Design review of an antibody Fv against a DUF4189 domain-containing protein

This site on the target, a DUF4189 domain-containing protein, mixes nonpolar side chains and exposed backbone with arginines and amides, across a loop and a neighbouring helix. A binder must cover the greasy surface while leaving polar groups with partners or access to water.

Target sequence: MRIPAAATLAALAVLATPTAASASYYVYCANGRIEVDGRDPEQMRNARGSNVCQMGPRFDYLSDAQEFARRNFGGAGRACSCR

Starting Fv sequence: VH: QVELVQSGAEVKKPGESLKISCKGSGYTFTNSSIGWVRQAPGKGLEWMGEIYLYIDRTEYSPSFQGQVTISADKSISTAYLQWSSLKASDTAMYYCARYSFTIHGFDYWGQGTLVTVSS VL: DIALTQPASVSGSPGQSITISCTGTSSDIGGRNYVSWYQQHPGKAPKLMIYEVSKRPSGVSNRFSGSKSGNTASLTISGLQAEDEADYYCSSTFIYFRSAVFGGGTKLTVL

This is the structural model for those sequences.
């Protein structure tokens, strides 16, 4: 006596695929240290807390943000203040 | 193409208020800063102050702190310079200029707004 | 307090080279501040000629060059032409969003 295997169709959840976004890079003073990060200011505050400030405009390329941090603040990891 | 368009010339009397404008186009206005530069008749350029539109920060030259207000309306890509009470000594050409953080200089300038304050 | 000193005037003949100086201190020109140069013809807005001490924007003639030594920046114009007759301003920008300053300006006369 063979019992037929019931085929269970798993419902595919329709996941919203993110649209391709242009890369964005920022220079921050985060908890007293210069940090180059791709997160926007709101995301960065969520990740690092309230002692974060943006230290320049948004950059399209990581290398431009890193060069800006180096030329203006001495580079990532250097001491800084939001004041 | 980047363009800064300023409001037209003004003829005012001492004690009157004034707000002049600078509208930016052809670039991301809110990812920039706008400086204001005064030039009295026959004189040199004087940096008055700057508004950093990517943050809520305005800086003034010590010579102009408390003498003018620099502001912006980001929704219409427009920066402002205003006086609450004009003096005859405010007679000058006023330029707005975009500061570029890529090249570190004022790369685009408005056409200027001539302000004449006389009785 | 940043003050930049330029000569009030300089002159040269067509085809010659001239140099305009801009002298500050170790905390501006001699430091990490960015130096730029602006040309202004009568009745016109200033135009950026040199940025970051020695670099030219697109569309600026290679007759214009910039340099820095110690606390003095220099703008050199080679092969002078009549249209170079204008006022020239140096500027120094403080790197911590504190201020910018212009030199007093130099009137260039082409004789």
């Amino acid at each position: 006596m063979r019992i037929p295997a019931a085929a269970t169709l798993a419902a595919l959840a329709v996941l919203a695929t993110p649209t391709a976004a242009s890369a964005s890079y920022y220079v921050y003073c985060a908890n007293g240290r210069i940090e180059v990060d791709g997160r926007d200011p709101e995301q960065m505050r969520n990740a690092r807390g309230s002692n974060v400030c943006q230290m320049g405009p948004r950059f399209d390329y990581l290398s431009d943000a890193q060069e800006f941090a180096r030329r203006n603040f001495g580079g990532a990891g250097r001491a800084c203040s939001c004041r | 193409q980047v363009e800064l368009v300023q409001s037209g010339a003004e003829v005012k009397k001492p004690g009157e208020s004034l707000k002049i404008s600078c509208k930016g186009s052809g670039y991301t206005f809110t990812n920039s800063s706008i400086g204001w530069v005064r030039q009295a008749p026959g004189k040199g350029l004087e940096w008055m102050g700057e508004i950093y539109l990517y943050i809520d920060r305005t800086e003034y030259s010590p010579s102009f702190q408390g003498q003018v207000t620099i502001s912006a309306d980001k929704s219409i890509s427009t920066a402002y310079l205003q006086w609450s009470s004009l003096k005859a000594s405010d007679t000058a050409m006023y330029y707005c200029a975009r500061y570029s953080f890529t090249i570190h200089g004022f790369d685009y300038w408005g056409q200027g707004t001539l302000v004449t304050v006389s009785s | 307090d940043i003050a930049l000193t330029q000569p009030a005037s300089v002159s040269g003949s067509p085809g010659q080279s001239i140099t305009i100086s801009c002298t500050g201190t170790s905390s501006d020109i001699g430091g990490r501040n960015y130096v730029s140069w602006y040309q202004q013809h009568p009745g016109k807005a200033p135009k950026l000629m040199i940025y970051e001490v020695s670099k030219r924007p697109s569309g600026v003639s290679n007759r214009f060059s910039g340099s820095k030594s110690g606390n003095t920046a220099s703008l050199t114009i080679s092969g002078l032409q009549a249209e170079d007759e204008a006022d020239y301003y140096c500027s120094s920008t403080f790197i911590y969003f504190r201020s910018a300053v212009f030199g007093g300006g130099t009137k260039l006369t082409v004789l």

All structures and outcomes here are computed predictions, with no laboratory measurement behind them. Residues are numbered sequentially along each chain, not by an antibody scheme. Each mutant is built on and compared with the template, the best design so far, which is initially the starting Fv.

1. Light-chain Ile95→Thr alters a CDR-L3 residue that rests against target Asn72. Predicted affinity turns out lower, and the template stays. The mutant cannot be placed reliably on the target, so the cause is uncertain; a branched side chain bearing a hydroxyl may suit this spot poorly.

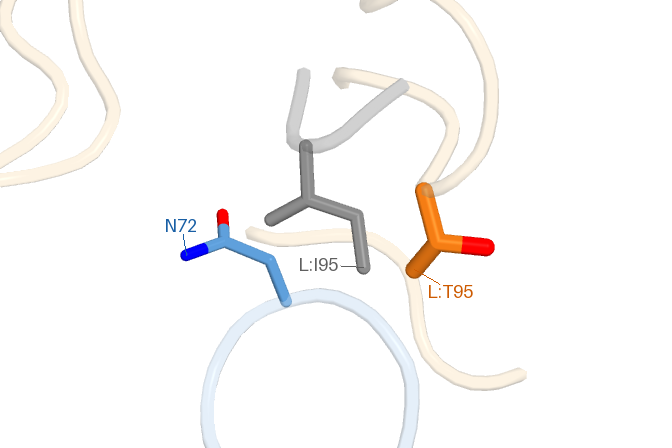
Light-chain Ile95→Thr beside target Asn72, with the old side chain gray, the new one orange and target residues blue. Here and below, any dashes link polar atoms that lie close in one sampled model; the discussion ignores those that don't recur across predictions.

2. Light-chain Tyr96→Gly removes the CDR-L3 ring that lies against target Phe73. My read of the prediction is a probable loss in affinity. No dependable binding geometry emerges, but glycine presumably gives up aromatic packing and also loosens the loop.

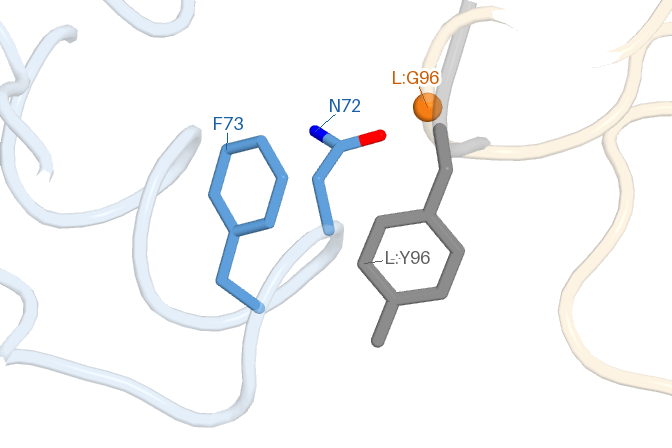
Light-chain Tyr96→Gly laid onto the template's pose, with target Asn72 and Phe73.

3. Heavy-chain Asn31→Asp + light-chain Ser99→Pro changes two loops. The asparagine, in CDR-H1, touches target Pro57 and Arg58 and hydrogen-bonds to the Arg58 backbone; the CDR-L3 serine has no consistent target contact. So edited, the Fv is predicted to bind less strongly, and its contacts are unresolved. Aspartate lacks the amide's hydrogen-bond donor and proline restricts the backbone, so either could be responsible.

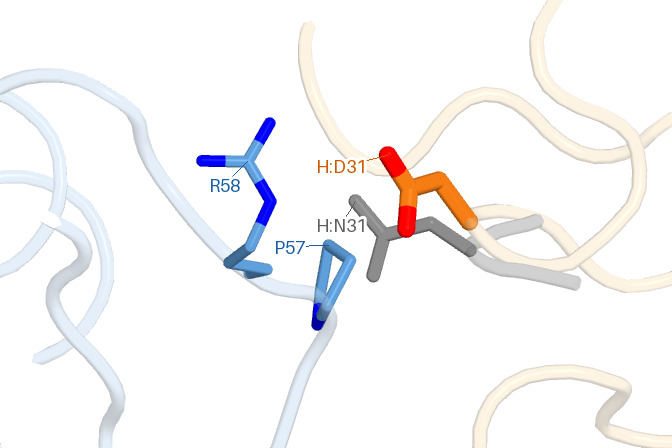
Heavy-chain Asn31→Asp with target Pro57 and Arg58.

4. Heavy-chain Asn31→Ala + Tyr54→Ser shrinks both the partner of the target Arg58 backbone and the CDR-H2 ring covering target Gly56 and Pro57. With these substitutions, modelled binding would probably be compromised. The mutant has no trustworthy placement. Weakening two neighbouring holds on the same target loop is a plausible cause, though their shares cannot be separated.

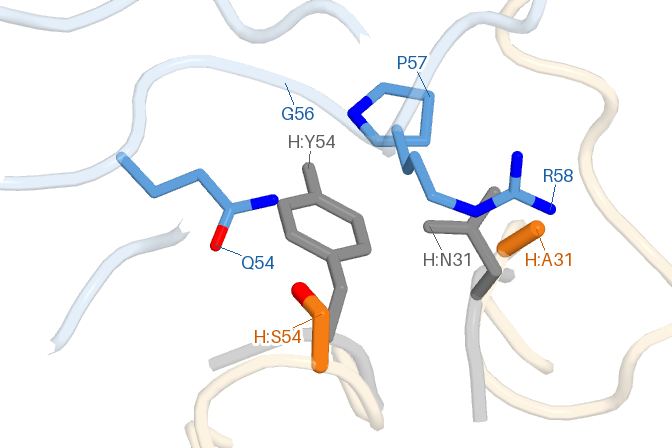
Heavy-chain Asn31→Ala + Tyr54→Ser laid onto the template's pose, with target Gln54, Gly56, Pro57 and Arg58.

5. Heavy-chain Tyr54→Thr replaces the ring over target Gly56 and Pro57 with a small polar side chain. The mutant is expected to roughly equal the template, which is retained. The Fv adopts a different pose, with the threonine only grazing target Gln54 and Met55. The tie may reflect that rearrangement, so it does not show that the ring is dispensable in the original pose.

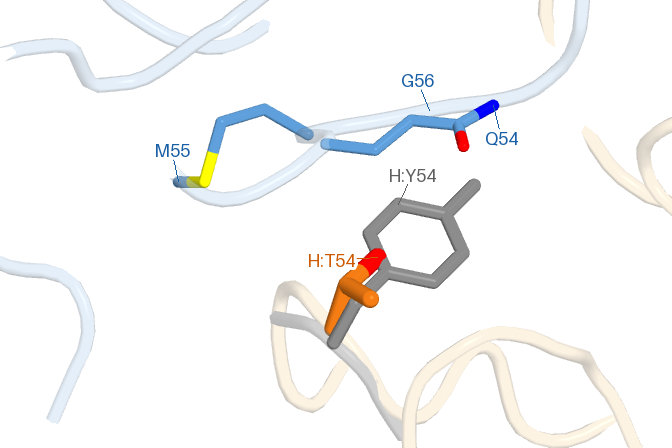
Heavy-chain Tyr54→Thr, with the template laid onto the new pose, beside target Gln54, Met55 and Gly56.

6. Light-chain Ile95→Ala + Phe97→Gly trims the CDR-L3 side chains that meet target Asn72 and Met55, respectively. Computed affinity comes out lower, with no clear bound arrangement. Methionine packs well against aromatic rings, so losing the phenylalanine may matter, but neither substitution is isolated.

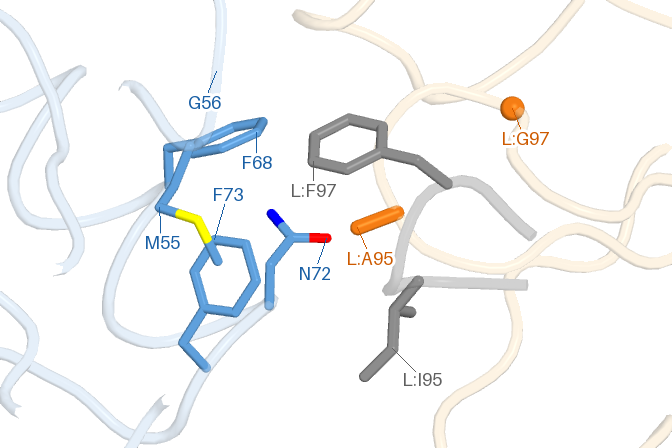
Light-chain Ile95→Ala + Phe97→Gly with target Met55, Gly56, Phe68, Asn72 and Phe73.

7. Heavy-chain Asn31→Met + light-chain Tyr34→Glu replaces the amide bonded to the target Arg58 backbone and a CDR-L1 tyrosine that leans on and hydrogen-bonds to target Arg71. I read the prediction as a probable large loss in affinity. The new contacts cannot be assigned. Glutamate could in principle pair with arginine, but any such attraction apparently fails to repay the loss of the ring and the amide.

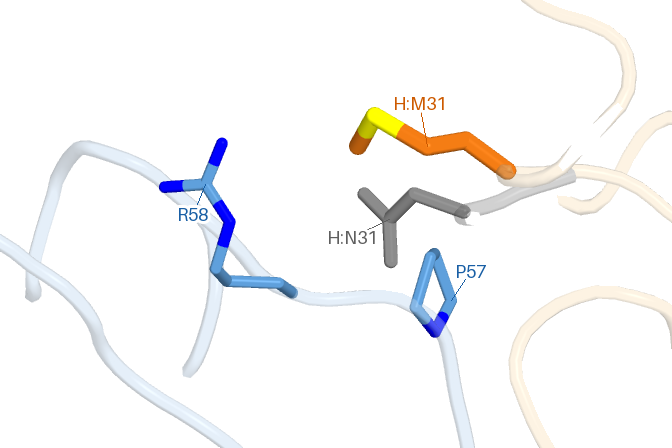
Heavy-chain Asn31→Met with target Pro57 and Arg58.

8. Heavy-chain Tyr54→Phe + light-chain Ile95→Ala takes the hydroxyl off the ring at target Gly56 and Pro57 and shortens the side chain at target Asn72. This Fv is predicted to bind more strongly and becomes the template. Both new residues keep those contacts, and heavy-chain His104 now reaches target Phe68. A less polar ring may suit the glycine-proline surface, or alanine may let the loops settle closer; the credit belongs to the pair.

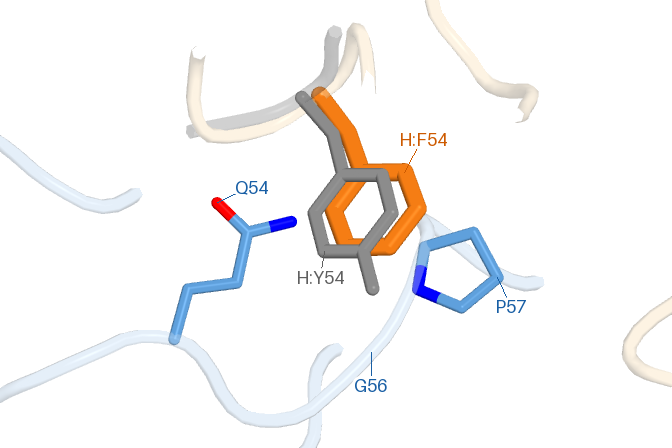
Heavy-chain Tyr54→Phe with target Gln54, Gly56 and Pro57.

9. Heavy-chain Asn31→Asp + Phe54→Gly puts a charge at the contact with the target Arg58 backbone and deletes the ring on target Gly56 and Pro57. Binding, as modelled, would probably be severely compromised. No reliable complex is obtained. As in mutant 4, the likely problem is that two supports for one target loop change together.

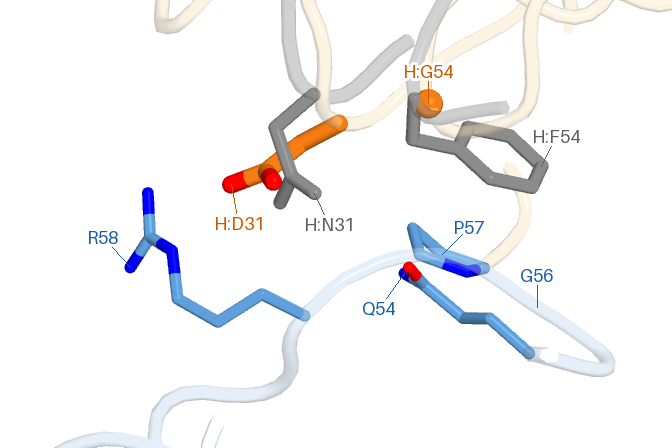
Heavy-chain Asn31→Asp + Phe54→Gly laid onto the template's pose, with target Gln54, Gly56, Pro57 and Arg58.

10. Heavy-chain Phe54→Thr + light-chain Phe97→Asn exchanges two rings for small polar groups. The first covers target Gly56 and Pro57, while the second only brushes target Met55 in this template. The mutant is expected to fall far short of the template, and its placement is uncertain. Threonine is tolerated in mutant 5, so the cost may come from the light-chain change, the different template or the combined loss of nonpolar surface.

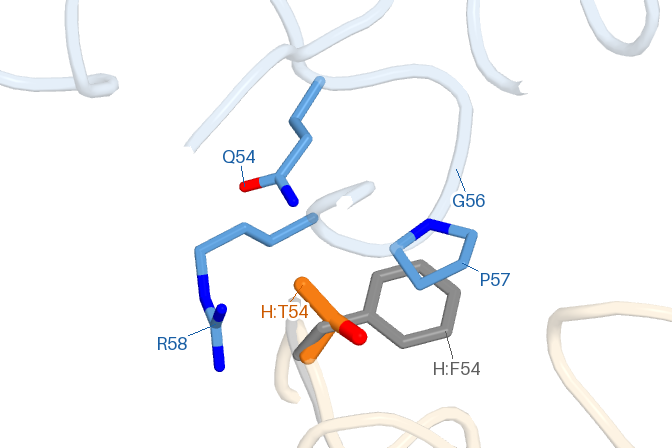
Heavy-chain Phe54→Thr laid onto the template's pose, with target Gln54, Gly56, Pro57 and Arg58.

11. Light-chain Tyr34→Phe removes the hydroxyl from a residue that lies along target Arg71 and hydrogen-bonds to its backbone. Predicted affinity turns out higher, and this mutant becomes the template. The ring now contacts both target Arg71 and Asn72. Heavy-chain His104 leaves target Phe68 and hydrogen-bonds to target Asn72, as does the backbone of light-chain Tyr96. Giving up the hydroxyl's bond seems to permit a better fit around the end of the helix.

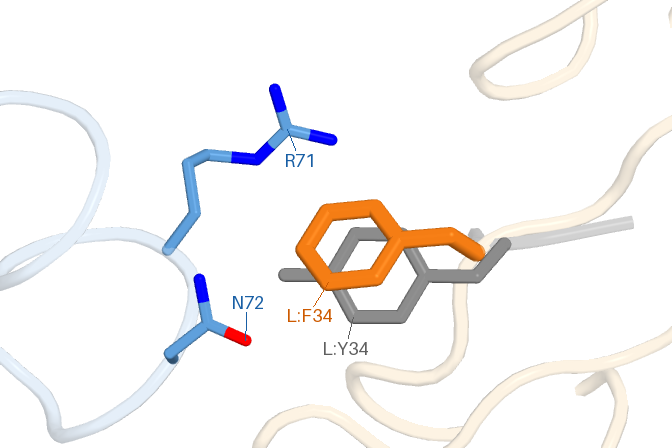
Light-chain Tyr34→Phe with target Arg71 and Asn72.

12. Heavy-chain His104→Asn changes the CDR-H3 residue that hydrogen-bonds to target Asn72. My read is probably no real difference in predicted affinity, so the template stands. The asparagine makes only glancing contact with target Arg71 and Asn72, suggesting that the histidine's bond contributes little by itself.

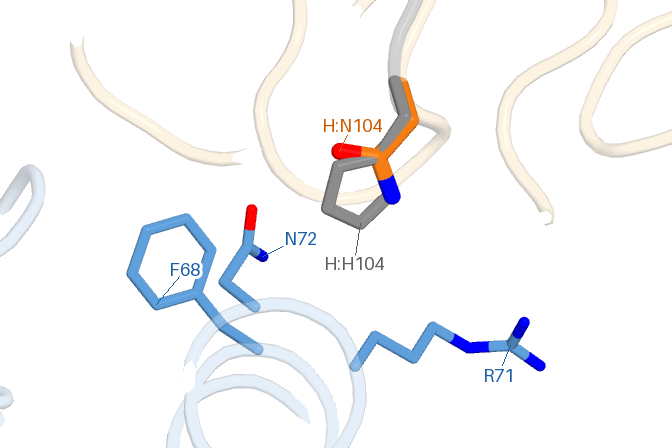
Heavy-chain His104→Asn with target Phe68, Arg71 and Asn72.

13. Heavy-chain Phe101→Asp substitutes a carboxylate for the CDR-H3 ring seated against target Pro57 and Phe68. The edited Fv is predicted to bind far less strongly. Aspartate keeps the same neighbours, but heavy-chain Thr102 loses target Phe59, and the light-chain Tyr96 backbone loses its bond to target Asn72. The likely penalty is stripping water from a charge beside nonpolar residues that offer it no partner.

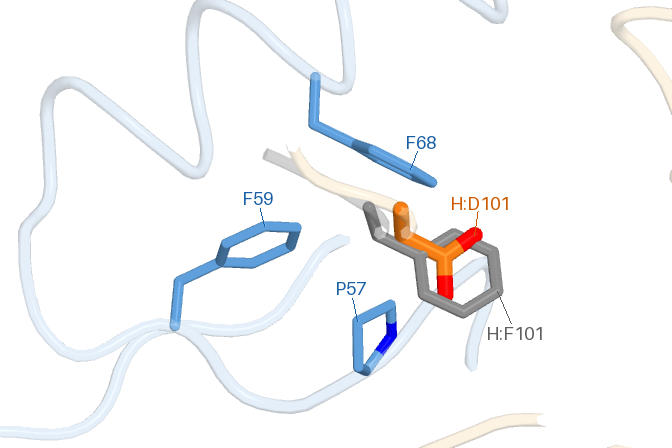
Heavy-chain Phe101→Asp with target Pro57, Phe59 and Phe68.

14. Heavy-chain Asn31→Gly removes the side chain that meets target Pro57 and Arg58 and bonds to the latter's backbone. With this change, computed binding would probably be greatly weakened. Although the bound geometry is unresolved, this single substitution shows that the position matters in its own right, perhaps through the amide's contacts, the shape of CDR-H1 or both.

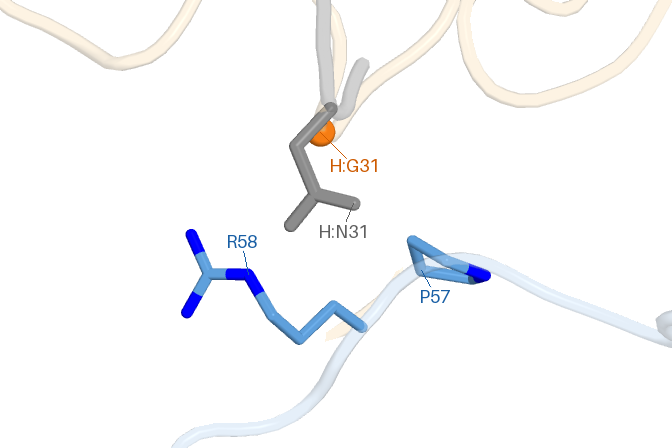
Heavy-chain Asn31→Gly laid onto the template's pose, with target Pro57 and Arg58.

15. Heavy-chain Phe54→Leu + light-chain Phe34→Leu makes two aromatic contacts aliphatic, one at target Gly56 and Pro57, the other at target Arg71 and Asn72. The mutant is expected to bind far more weakly than the template and has no credible placement. Hydrophobicity alone appears insufficient: at least one position may need a ring's flat face or reach.

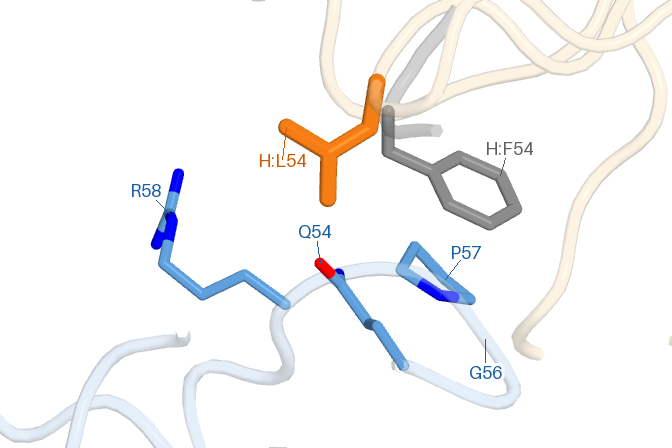
Heavy-chain Phe54→Leu laid onto the template's pose, with target Gln54, Gly56, Pro57 and Arg58.

16. Heavy-chain His104→Trp enlarges the ring that bonds to target Asn72. Predicted affinity is essentially unchanged, and the template is kept. Tryptophan lies against target Phe68 and Arg71, heavy-chain Phe101 gains target Phe59, and the light-chain Thr93 backbone bonds to target Arg71. Meanwhile, light-chain Phe34 loses target Asn72, and target Arg71 parts from both its salt-bridge partner, light-chain Glu52, and the like-charged light-chain Lys55. These gains and losses plausibly cancel.

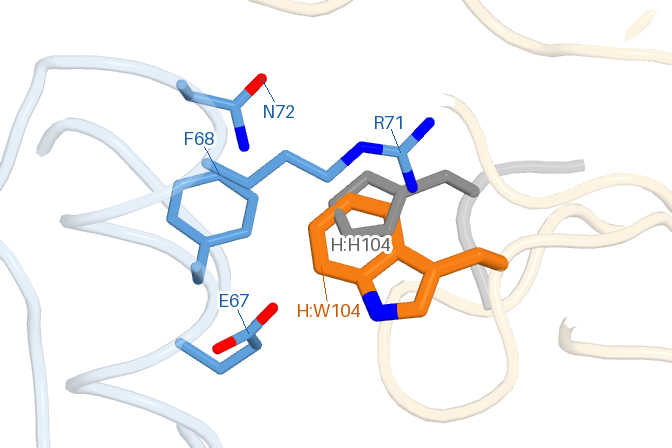
Heavy-chain His104→Trp with target Glu67, Phe68, Arg71 and Asn72.

17. Heavy-chain Asn31→Asp + light-chain Phe34→Tyr places an acid at target Pro57 and Arg58 and restores the hydroxyl on the ring beside target Arg71 and Asn72. The prediction reads as a probable large loss in affinity, with contacts too uncertain to describe. The tyrosine reverses the gain of mutant 11, and aspartate may add to the cost because it cannot donate a hydrogen bond to the target backbone.

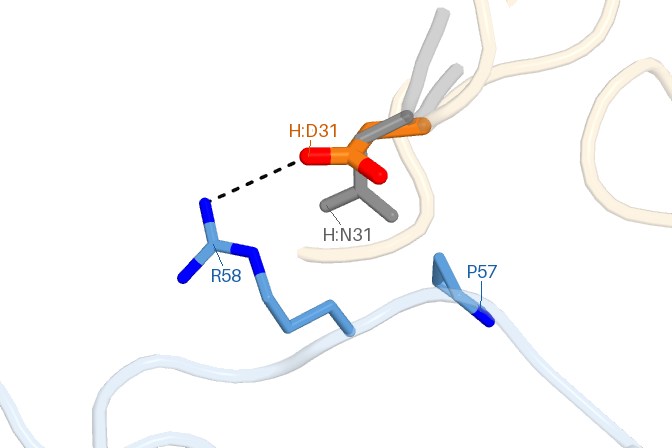
Heavy-chain Asn31→Asp with target Pro57 and Arg58.

18. Light-chain Glu52→Asp shortens the CDR-L2 acid that forms a salt bridge with target Arg71. So edited, the Fv is predicted to bind more strongly, and the substitution is carried forward. The salt bridge persists, so the contacts do not explain the gain; a shorter side chain may simply lose less freedom on pairing.

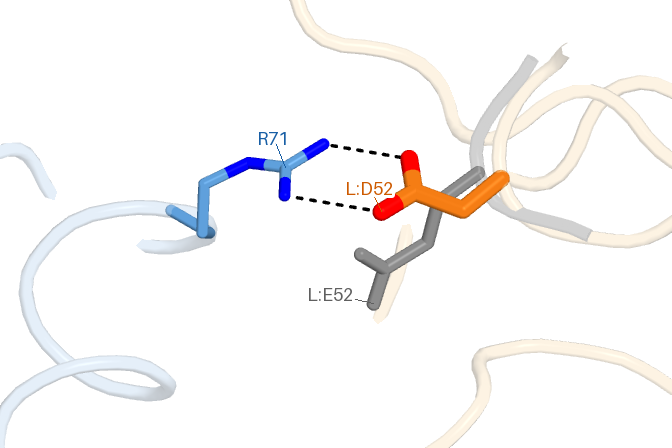
Light-chain Glu52→Asp with target Arg71.

The best design overall is mutant 18, carrying heavy-chain Tyr54→Phe and light-chain Tyr34→Phe + Glu52→Asp + Ile95→Ala. Its predicted binding is far better than that of the starting Fv, although its interface is modelled with only moderate confidence.

Final Fv sequence: VH: QVELVQSGAEVKKPGESLKISCKGSGYTFTNSSIGWVRQAPGKGLEWMGEIYLFIDRTEYSPSFQGQVTISADKSISTAYLQWSSLKASDTAMYYCARYSFTIHGFDYWGQGTLVTVSS VL: DIALTQPASVSGSPGQSITISCTGTSSDIGGRNFVSWYQQHPGKAPKLMIYDVSKRPSGVSNRFSGSKSGNTASLTISGLQAEDEADYYCSSTFAYFRSAVFGGGTKLTVL

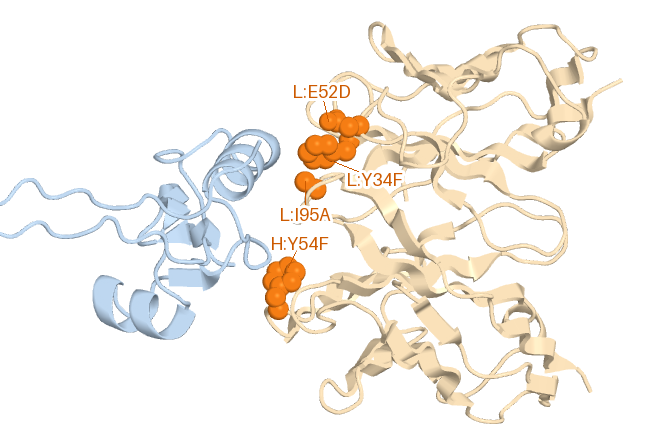
The whole final complex, with the target pale blue, the binder pale orange and side chains that differ from the start as orange spheres.

Along the target loop, the predictions favor heavy-chain Asn31 at the Arg58 backbone, heavy-chain Phe54 over target Gly56 and Pro57, and heavy-chain Phe101 between target Pro57 and Phe68. They also favor keeping light-chain Tyr96, which ends up against target Met55, Gly56, Phe68 and Phe73. Support for heavy-chain Phe54 over tyrosine, for light-chain Phe97 at target Met55 and for the small light-chain Ala95 at target Asn72 comes only from paired substitutions.

At the target helix, they favor a ring without a hydroxyl, light-chain Phe34, against target Arg71 and Asn72, and a short acid, light-chain Asp52, paired with that arginine. Heavy-chain position 104 is permissive, accepting histidine, asparagine or tryptophan about equally. Untested features include light-chain Arg32 bonding to the backbone of target Arg70 and Arg71, and a possible repulsion between heavy-chain Arg57 and target Arg83.

The predictions argue against glycine at contact positions, charge on the nonpolar patch, and trading both heavy-chain Phe54 and light-chain Phe34 for leucine. Nor is a nearby target arginine reason enough to add an acid, since every mutant with one at heavy-chain 31 or light-chain 34 fares worse, albeit always alongside another substitution. Overall, they favor keeping the aromatic contacts and the backbone-binding amide, and refining the fit in small steps.